# Tuning a minibinder against a PepSY domain-containing protein

Target, a PepSY domain-containing protein from a Candidatus Competibacteraceae bacterium: MKFFYSSLLGLLLCLGPSALWAQNAADIAADMARAETGGRVLSVQPSRQPNRPGFEVKVLLPNGTVQIRFYNPQ

Starting minibinder, 71 residues: SLEGLSDEDLLRIVYIIYFLLRRSNMSSADKIRILITLLQIARRNGSERAITVVAKIIVIIQRALEAEENN

Modelled complex:
Amino acid sequence: MKFFYSSLLGLLLCLGPSALWAQNAADIAADMARAETGGRVLSVQPSRQPNRPGFEVKVLLPNGTVQIRFYNPQ
Amino acid sequence: SLEGLSDEDLLRIVYIIYFLLRRSNMSSADKIRILITLLQIARRNGSERAITVVAKIIVIIQRALEAEENN
Repeated sequence: MKFFYSSLLGLLLCLGPSALWAQNAADIAADMARAETGGRVLSVQPSRQPNRPGFEVKVLLPNGTVQIRFYNPQ
Repeated sequence: SLEGLSDEDLLRIVYIIYFLLRRSNMSSADKIRILITLLQIARRNGSERAITVVAKIIVIIQRALEAEENN
């Protein structure tokens, strides 16, 4: 019963400690940006704003406009 | 493993989970954690539709949290 979630956790940890978590959260932020806007993700960076934890995602909107959006998949 | 699920099966599961989360009193952080798990399941199944729906739900919760913080 417990072995399948233990295997899942072990697999996630075997990919590397910091790289897995950072890569996974950034990918989730990109998924959120695409889902919200319907646009194309141009870049994902950790938020530089001290009062907005998470990621800044630069998105090319379907209308051709570039916007920066904030997502916190934590 | 949760492989072999169709888009419709995944969406059904996602909507059931979201319905239950809306009625629960758990924190928004816990709700997002559960939804991120669903997102990973959808990704393993290659279901872009399920990924999009789950990601939209996570955004809705995140935006509601931001509105509460500003008010």

The site combined a target helix (I28, D31, M32, A35, E36) with a strand and loop (F70 to P73). The starting binder covered it with helices 2 and 3, mixing hydrophobic packing with salt bridges. All structures and binding outcomes here were predicted from computer models, and none was measured. Each variant was built on the running best and compared with it.

## 1. L11->I and I58->M

Binder L11, in helix 1, had no stable target contact, while I58, in helix 3, rested against target M32. Predicted binding was greatly improved, and both mutations entered the running best. I11 stayed off the interface, whereas M58 reached target I28 as well as M32. The longer, flexible methionine probably fitted this hydrophobic patch better, although it was not tested alone.

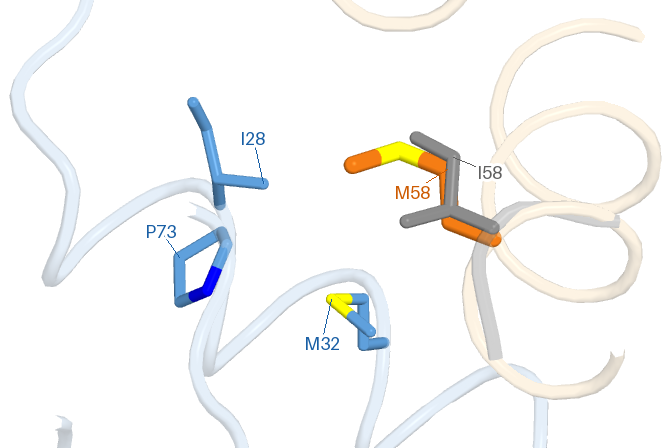
I58->M near target I28, M32 and P73, with the old binder laid onto the new pose (old side chain gray, new orange, target residues blue). Throughout, dashed lines are the polar contacts of just the one model drawn; the text counts only contacts that most of the models share.

## 2. I34->E and A55->Y

Binder I34, in helix 2, touched target L9, L12 and L13, and A55, in helix 3, lay against target D31 and M32. Predicted affinity fell sharply, and the pair was dropped. The complex could not be modeled reliably. A charge among leucines and a bulky ring in an alanine's space were both plausible causes.

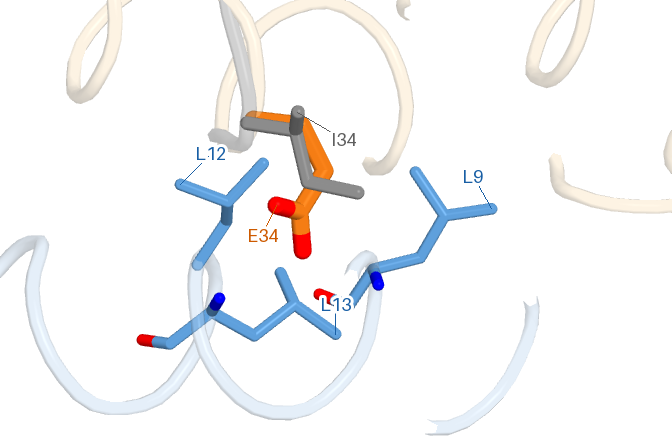
I34->E with target L9, L12 and L13, the variant laid onto the earlier pose.

## 3. Q40->N and M58->I

Binder Q40, in helix 2, leaned on target W21, and M58 spanned target I28 and M32. This pair was computed to be strongly unfavorable and was discarded. N40 only grazed target N24 and I28, and I58 retained just M32. Binder I36 regained target P73, but contacts with target Y5 and L9 were lost. Shorter reach at either mutated position could explain the result.

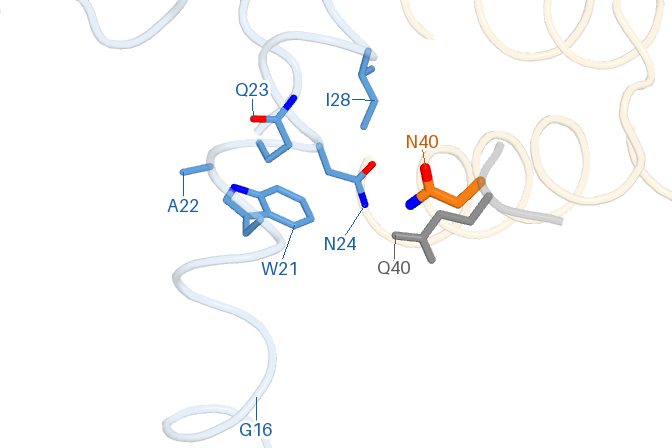
Q40->N among target residues including W21, N24 and I28.

## 4. I36->P and R44->W

In binder helix 2, I36 contacted target I28, while R44 had no consistent partner. Predicted binding was reduced, so the running best stood. P36 touched target W21 instead, binder Q40 and D30 lost target W21 and L13 respectively, and binder M58 gained target P73. Proline lacks the backbone NH that helices use for hydrogen bonding, so it may have distorted this one.

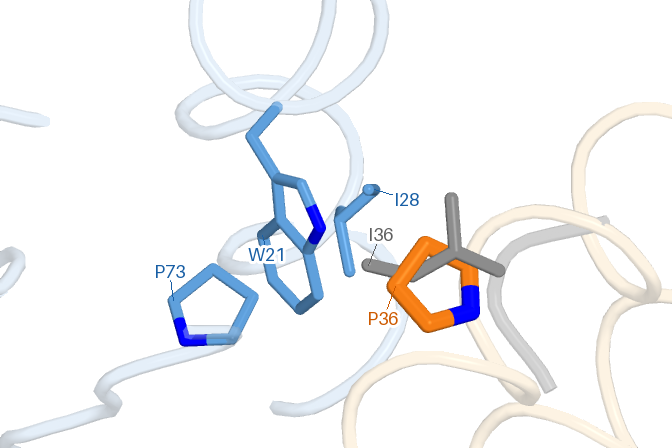
I36->P beside target W21, I28 and P73.

## 5. L21->A and A55->M

Binder L21, in helix 1, met target L9, and A55 sat against target D31 and M32. A large fall in predicted affinity ruled the variant out. No trustworthy bound arrangement emerged. Even a flexible methionine may have been too large at position 55, though trimming L21 could also have contributed.

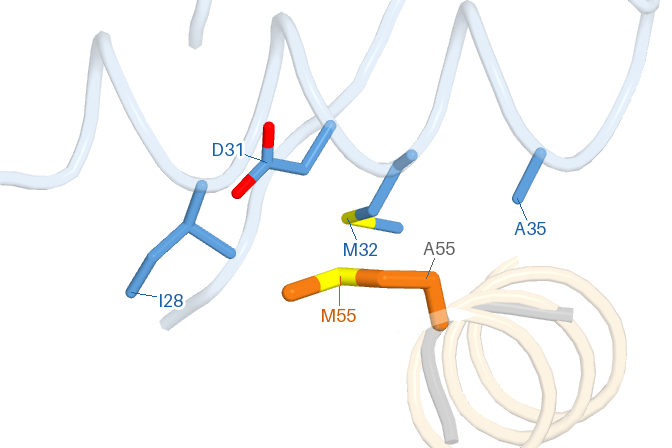
A55->M with target I28, D31, M32 and A35.

## 6. A55->R and M58->T

These neighbors on binder helix 3 shared target M32, with A55 also touching target D31 and M58 target I28. Predicted binding was greatly reduced, and neither mutation was kept. The binder's placement became uncertain. Arginine might have paired with D31 but probably lacked room, and threonine offered much less hydrophobic surface than methionine.

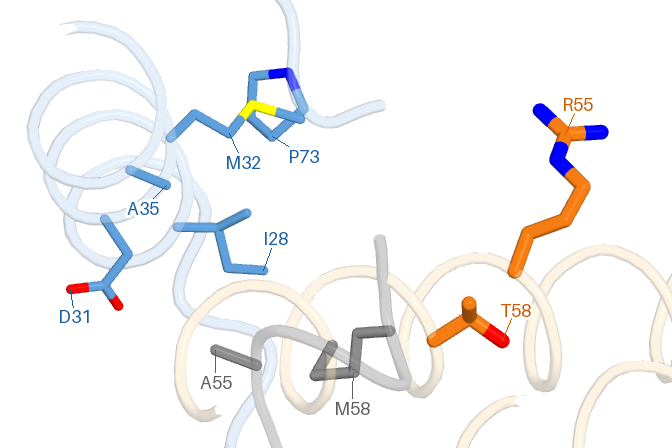
M58->T and A55->R facing target I28, D31, M32, A35 and P73.

## 7. R43->M and E66->V

Binder R43, in helix 2, formed a salt bridge with target D31, and E66, in helix 3, brushed target R52. The combination was computed to be highly unfavorable and was set aside. The model gave no dependable contacts. Both mutations removed a charge complementary to the target, and the established bridge to D31 was probably the greater loss.

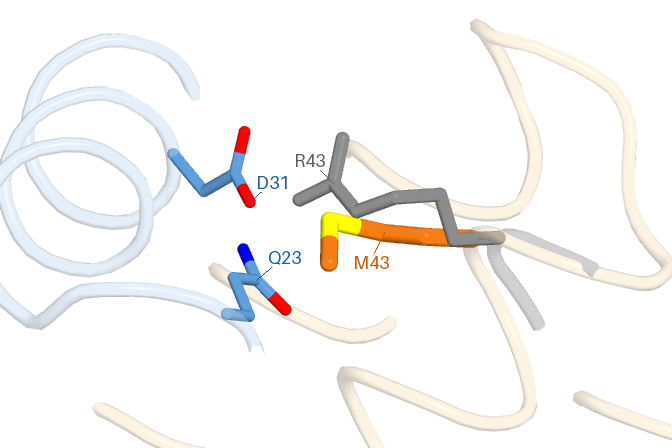
R43->M near target Q23 and D31, the variant superimposed on the earlier pose.

## 8. I34->Y and V59->M

Binder I34 lay against target L9, L12 and L13, while V59, in helix 3, nestled among target M32, E36 and Y71. Predicted affinity fell steeply, leaving the running best in place. No convincing complex was obtained. Both replacements were larger than the branched residues they displaced, so crowding at either position was possible.

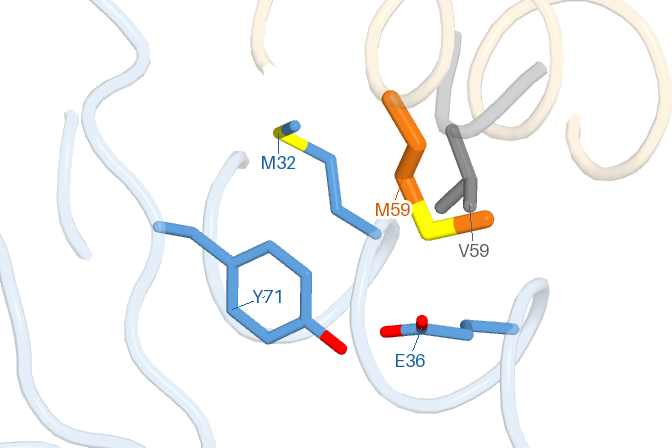
V59->M with target M32, E36 and Y71.

## 9. R33->K and I51->Q

Binder R33, in helix 2, touched target L13, and I51, in helix 3, touched target D31. The mutations were computed to be unfavorable and were not retained. Neither new residue held a target contact. Binder Q40 gained target L20, but binder L21, M26 and D30 lost their packing with target L9 or L13. Reduced nonpolar contact was a likely cause.

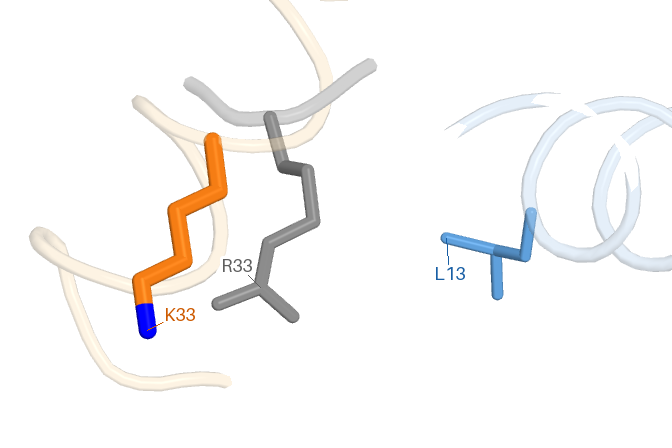
R33->K and target L13.

## 10. R43->V and R63->D

Binder R43 paired with target D31, and R63, in helix 3, paired with target E36 while lying near the like-charged target R69. Predicted binding was severely reduced, and the variant was rejected. Its bound position could not be established. Both salt bridges were ruled out, and aspartate would probably repel E36, outweighing any relief near R69.

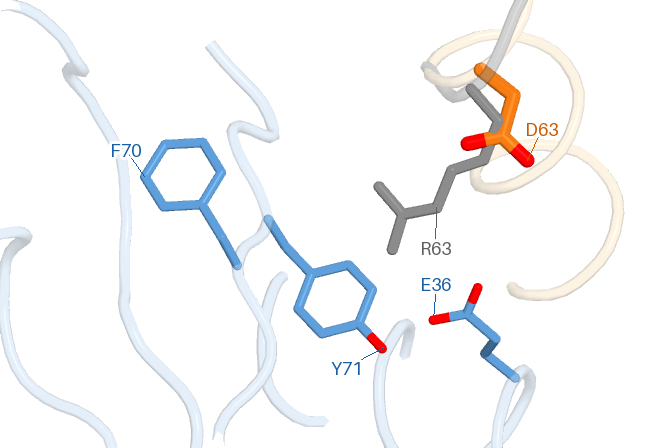
R63->D with target E36, F70 and Y71, the variant placed on the earlier pose.

## 11. L20->Y and L39->Q

Binder L20, in helix 1, contacted target Y5 and L9, and L39, in helix 2, contacted target I28. Predicted affinity fell, so both leucines stayed. Y20 had no lasting target contact, and Q39 exchanged packing for a hydrogen bond to target D31. That bond, which must compete with water, may not have repaid the lost hydrophobic contact.

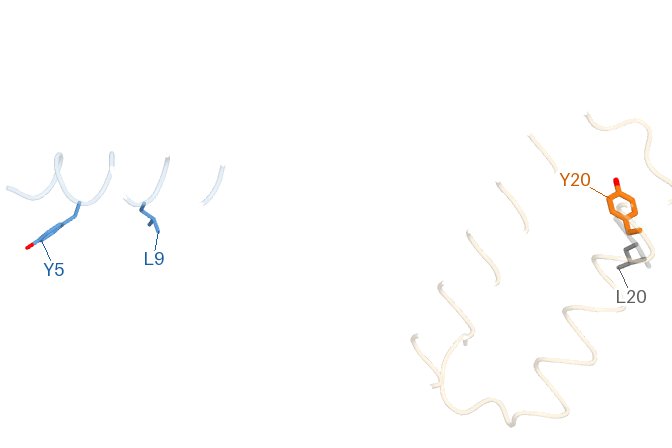
L20->Y with target Y5 and L9.

## 12. R43->Q and M58->I

Binder R43 supplied the bridge to target D31, and M58 covered target I28 and M32. The result was a large reduction in predicted binding, and the running best held. The model settled on no reliable interface. Glutamine can hydrogen-bond but carries no charge, and isoleucine had earlier failed to reach I28 from position 58, so both may have hurt.

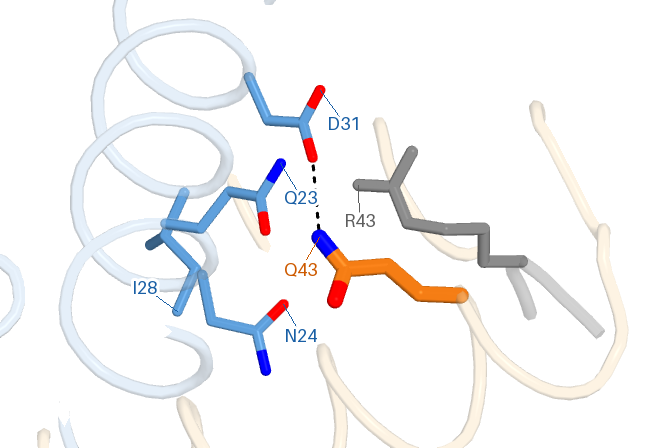
R43->Q near target Q23, N24, I28 and D31.

## 13. I11->L and M58->A

Binder I11 made no regular target contact, whereas M58 lay across target I28 and M32. Predicted affinity fell a long way, and the pair was abandoned. L11 remained off the interface, A58 only skimmed M32, and binder R43 came near the positive target R34. Since position 11 engaged nothing in either form, lost packing at 58 was the likelier explanation.

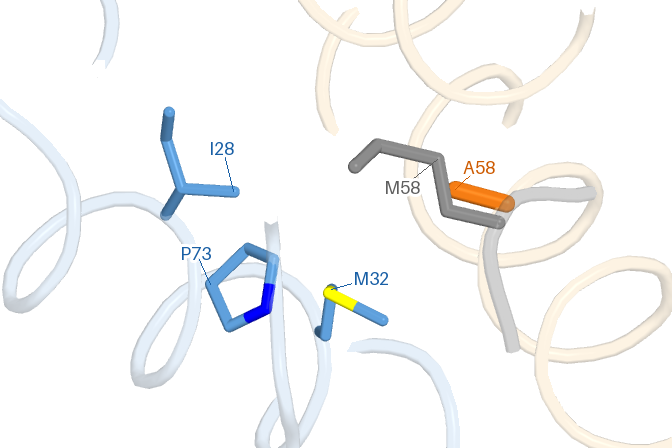
M58->A opposite target I28, M32 and P73.

## 14. R44->M and R63->Y

Binder R44 had no fixed partner, while R63 bridged to target E36 close to target R69. Predicted binding was essentially unchanged, and the running best was kept. M44 stayed unengaged, Y63 hydrogen-bonded to E36 and lay against it, and binder I32 gained target P73. These contacts, with less repulsion from R69, may have offset the missing salt bridge.

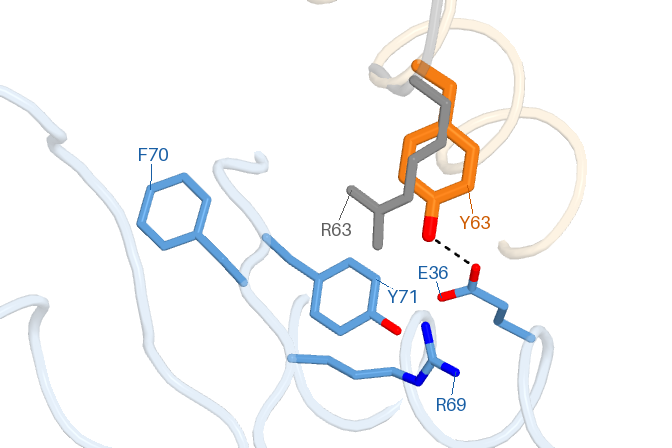
R63->Y among target E36, R69, F70 and Y71.

## 15. Q40->E and A55->E

Binder Q40 rested on target W21, and A55 on target D31 and M32. The two glutamates were computed to be very unfavorable and were not adopted. No credible binding geometry resulted. E55 would have put both bulk and negative charge beside D31, a likely problem, although the effect of E40 could not be separated.

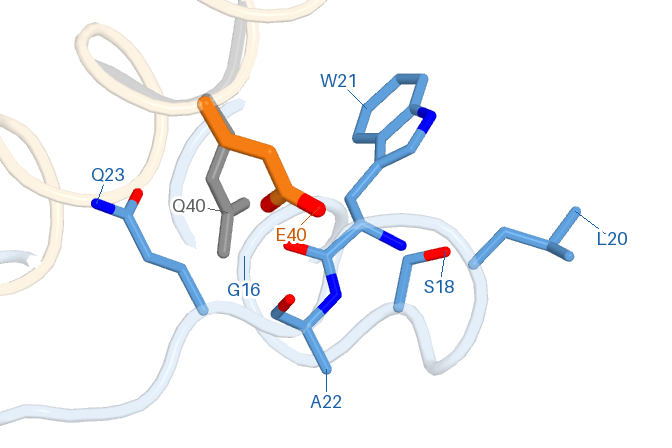
Q40->E near target residues including L20, W21 and Q23, the variant overlaid on the earlier pose.

## 16. L20->R and S28->Y

Binder L20 touched target Y5 and L9, while S28, in helix 2, had no persistent target contact. Predicted affinity rose, and this variant became the running best. Y28 hydrogen-bonded to the backbone of target N72, and binder I32 gained target P73. R20 held no target contact, and binder L21 and M26 lost target L9, as I34 did target L12. A better grip on the target's terminal loop may have outweighed those losses, but neither mutation was isolated.

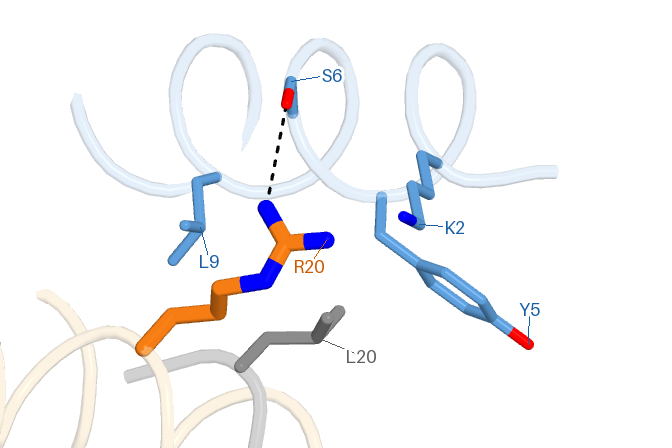
L20->R with target K2, Y5, S6 and L9.

## 17. T37->K and L39->Y

In binder helix 2, T37 had no stable partner and L39 pressed against target I28. Predicted binding stayed about level, and the mutations were not carried forward. K37 remained free, while Y39 kept I28 and added packing and a hydrogen bond with target D31. Binder I51 gained D31, but binder T52 lost target A35, so the changes may have canceled out.

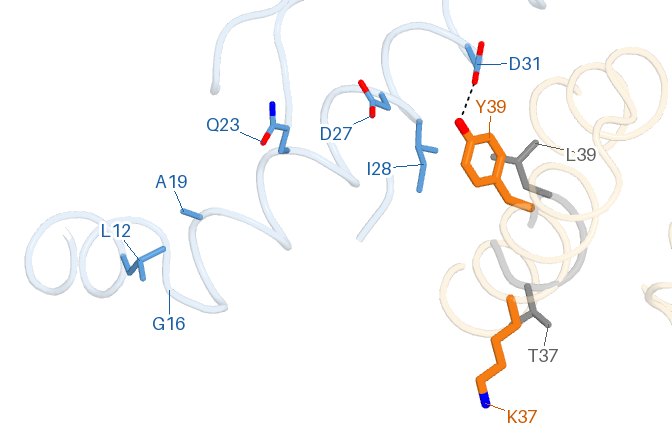
L39->Y and T37->K with target residues including D27, I28 and D31.

## 18. I16->R and I32->Q

Binder I16, in helix 1, did not consistently meet the target, and I32, in helix 2, lay on target P73 and Q74. Predicted affinity hardly moved, so the running best remained. The binder shifted, but Q32 kept the same partners and R16 found none. This loop contact apparently did not require a hydrophobic side chain.

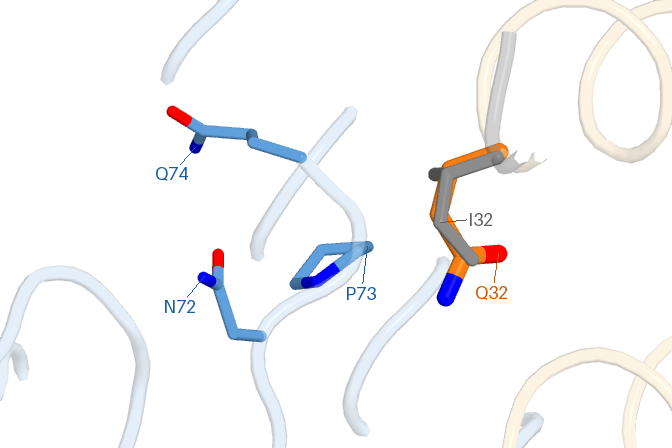
I32->Q beside target N72, P73 and Q74.

## 19. I36->L and R63->K

Binder I36 contacted target I28, and R63 formed its salt bridge with target E36. Predicted binding was reduced, and neither change was kept. L36 retained I28 and made a backbone hydrogen bond to target Q23. K63 preserved the bridge but sat near the positive target R69, and binder I32 lost target P73. Either of those last effects might account for the decline.

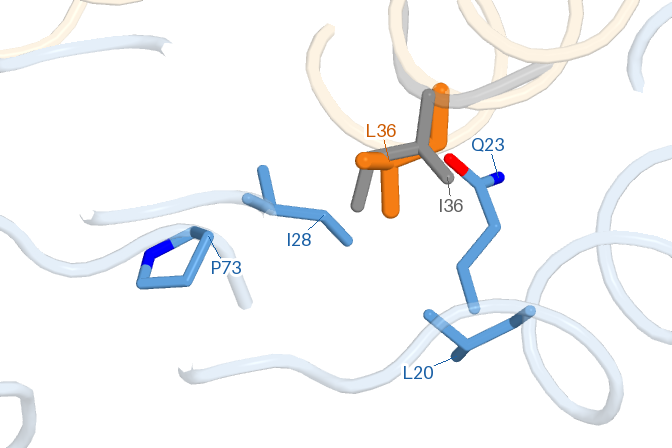
I36->L with target L20, Q23, I28 and P73.

## The overall best design

Variant 16 was the best, with predicted binding greatly improved over the start. It carried L11->I, L20->R, S28->Y and I58->M, and its interface was modeled with confidence.

Final sequence: SLEGLSDEDLIRIVYIIYFRLRRSNMSYADKIRILITLLQIARRNGSERAITVVAKIMVIIQRALEAEENN

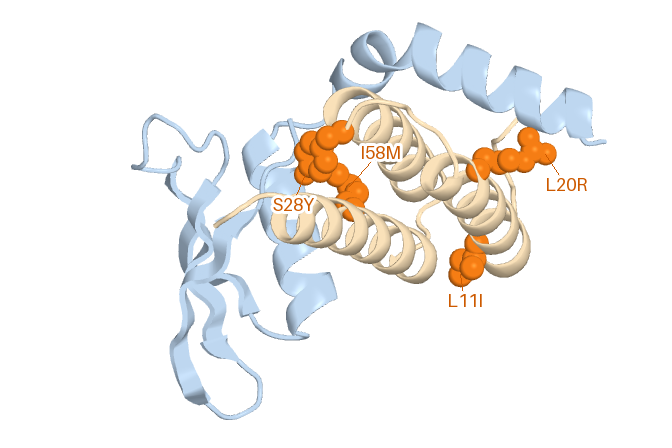
The whole final complex, with the target pale blue, the binder pale orange and side chains that differ from the start as orange spheres.

## What this target wants from a binder

Because mutations came in pairs, preferences at single positions are inferences. The predictions favored a hydrophobic center over target I28, M32 and Y71: a long, flexible methionine at binder position 58, supported by I36, L39 and V59. Binder position 55 appeared to need a small residue, since every variant that enlarged the alanine had far lower predicted affinity. Nearby, binder T52 and K56 covered target A35.

Around that center, the models favored complementary charges, with binder R43 at target D31, binder R63 at target E36 and binder E66 at target R52. Every variant lacking R43 fared much worse, whereas position 63 also accepted a hydrogen-bonding tyrosine. Binder Q62 and Y28 supplied hydrogen bonds to the backbone of the target's strand and terminal loop. Glutamine at binder position 32 and tyrosine at 39 were tolerated with their packing preserved, and some contacts with target Y5, L9 and L12 were dispensable.

The predictions argued against bulk at binder position 55, shorter side chains at 58, loss of the positive charge at 43, proline within helix 2, and acidic residues facing target D31 or E36.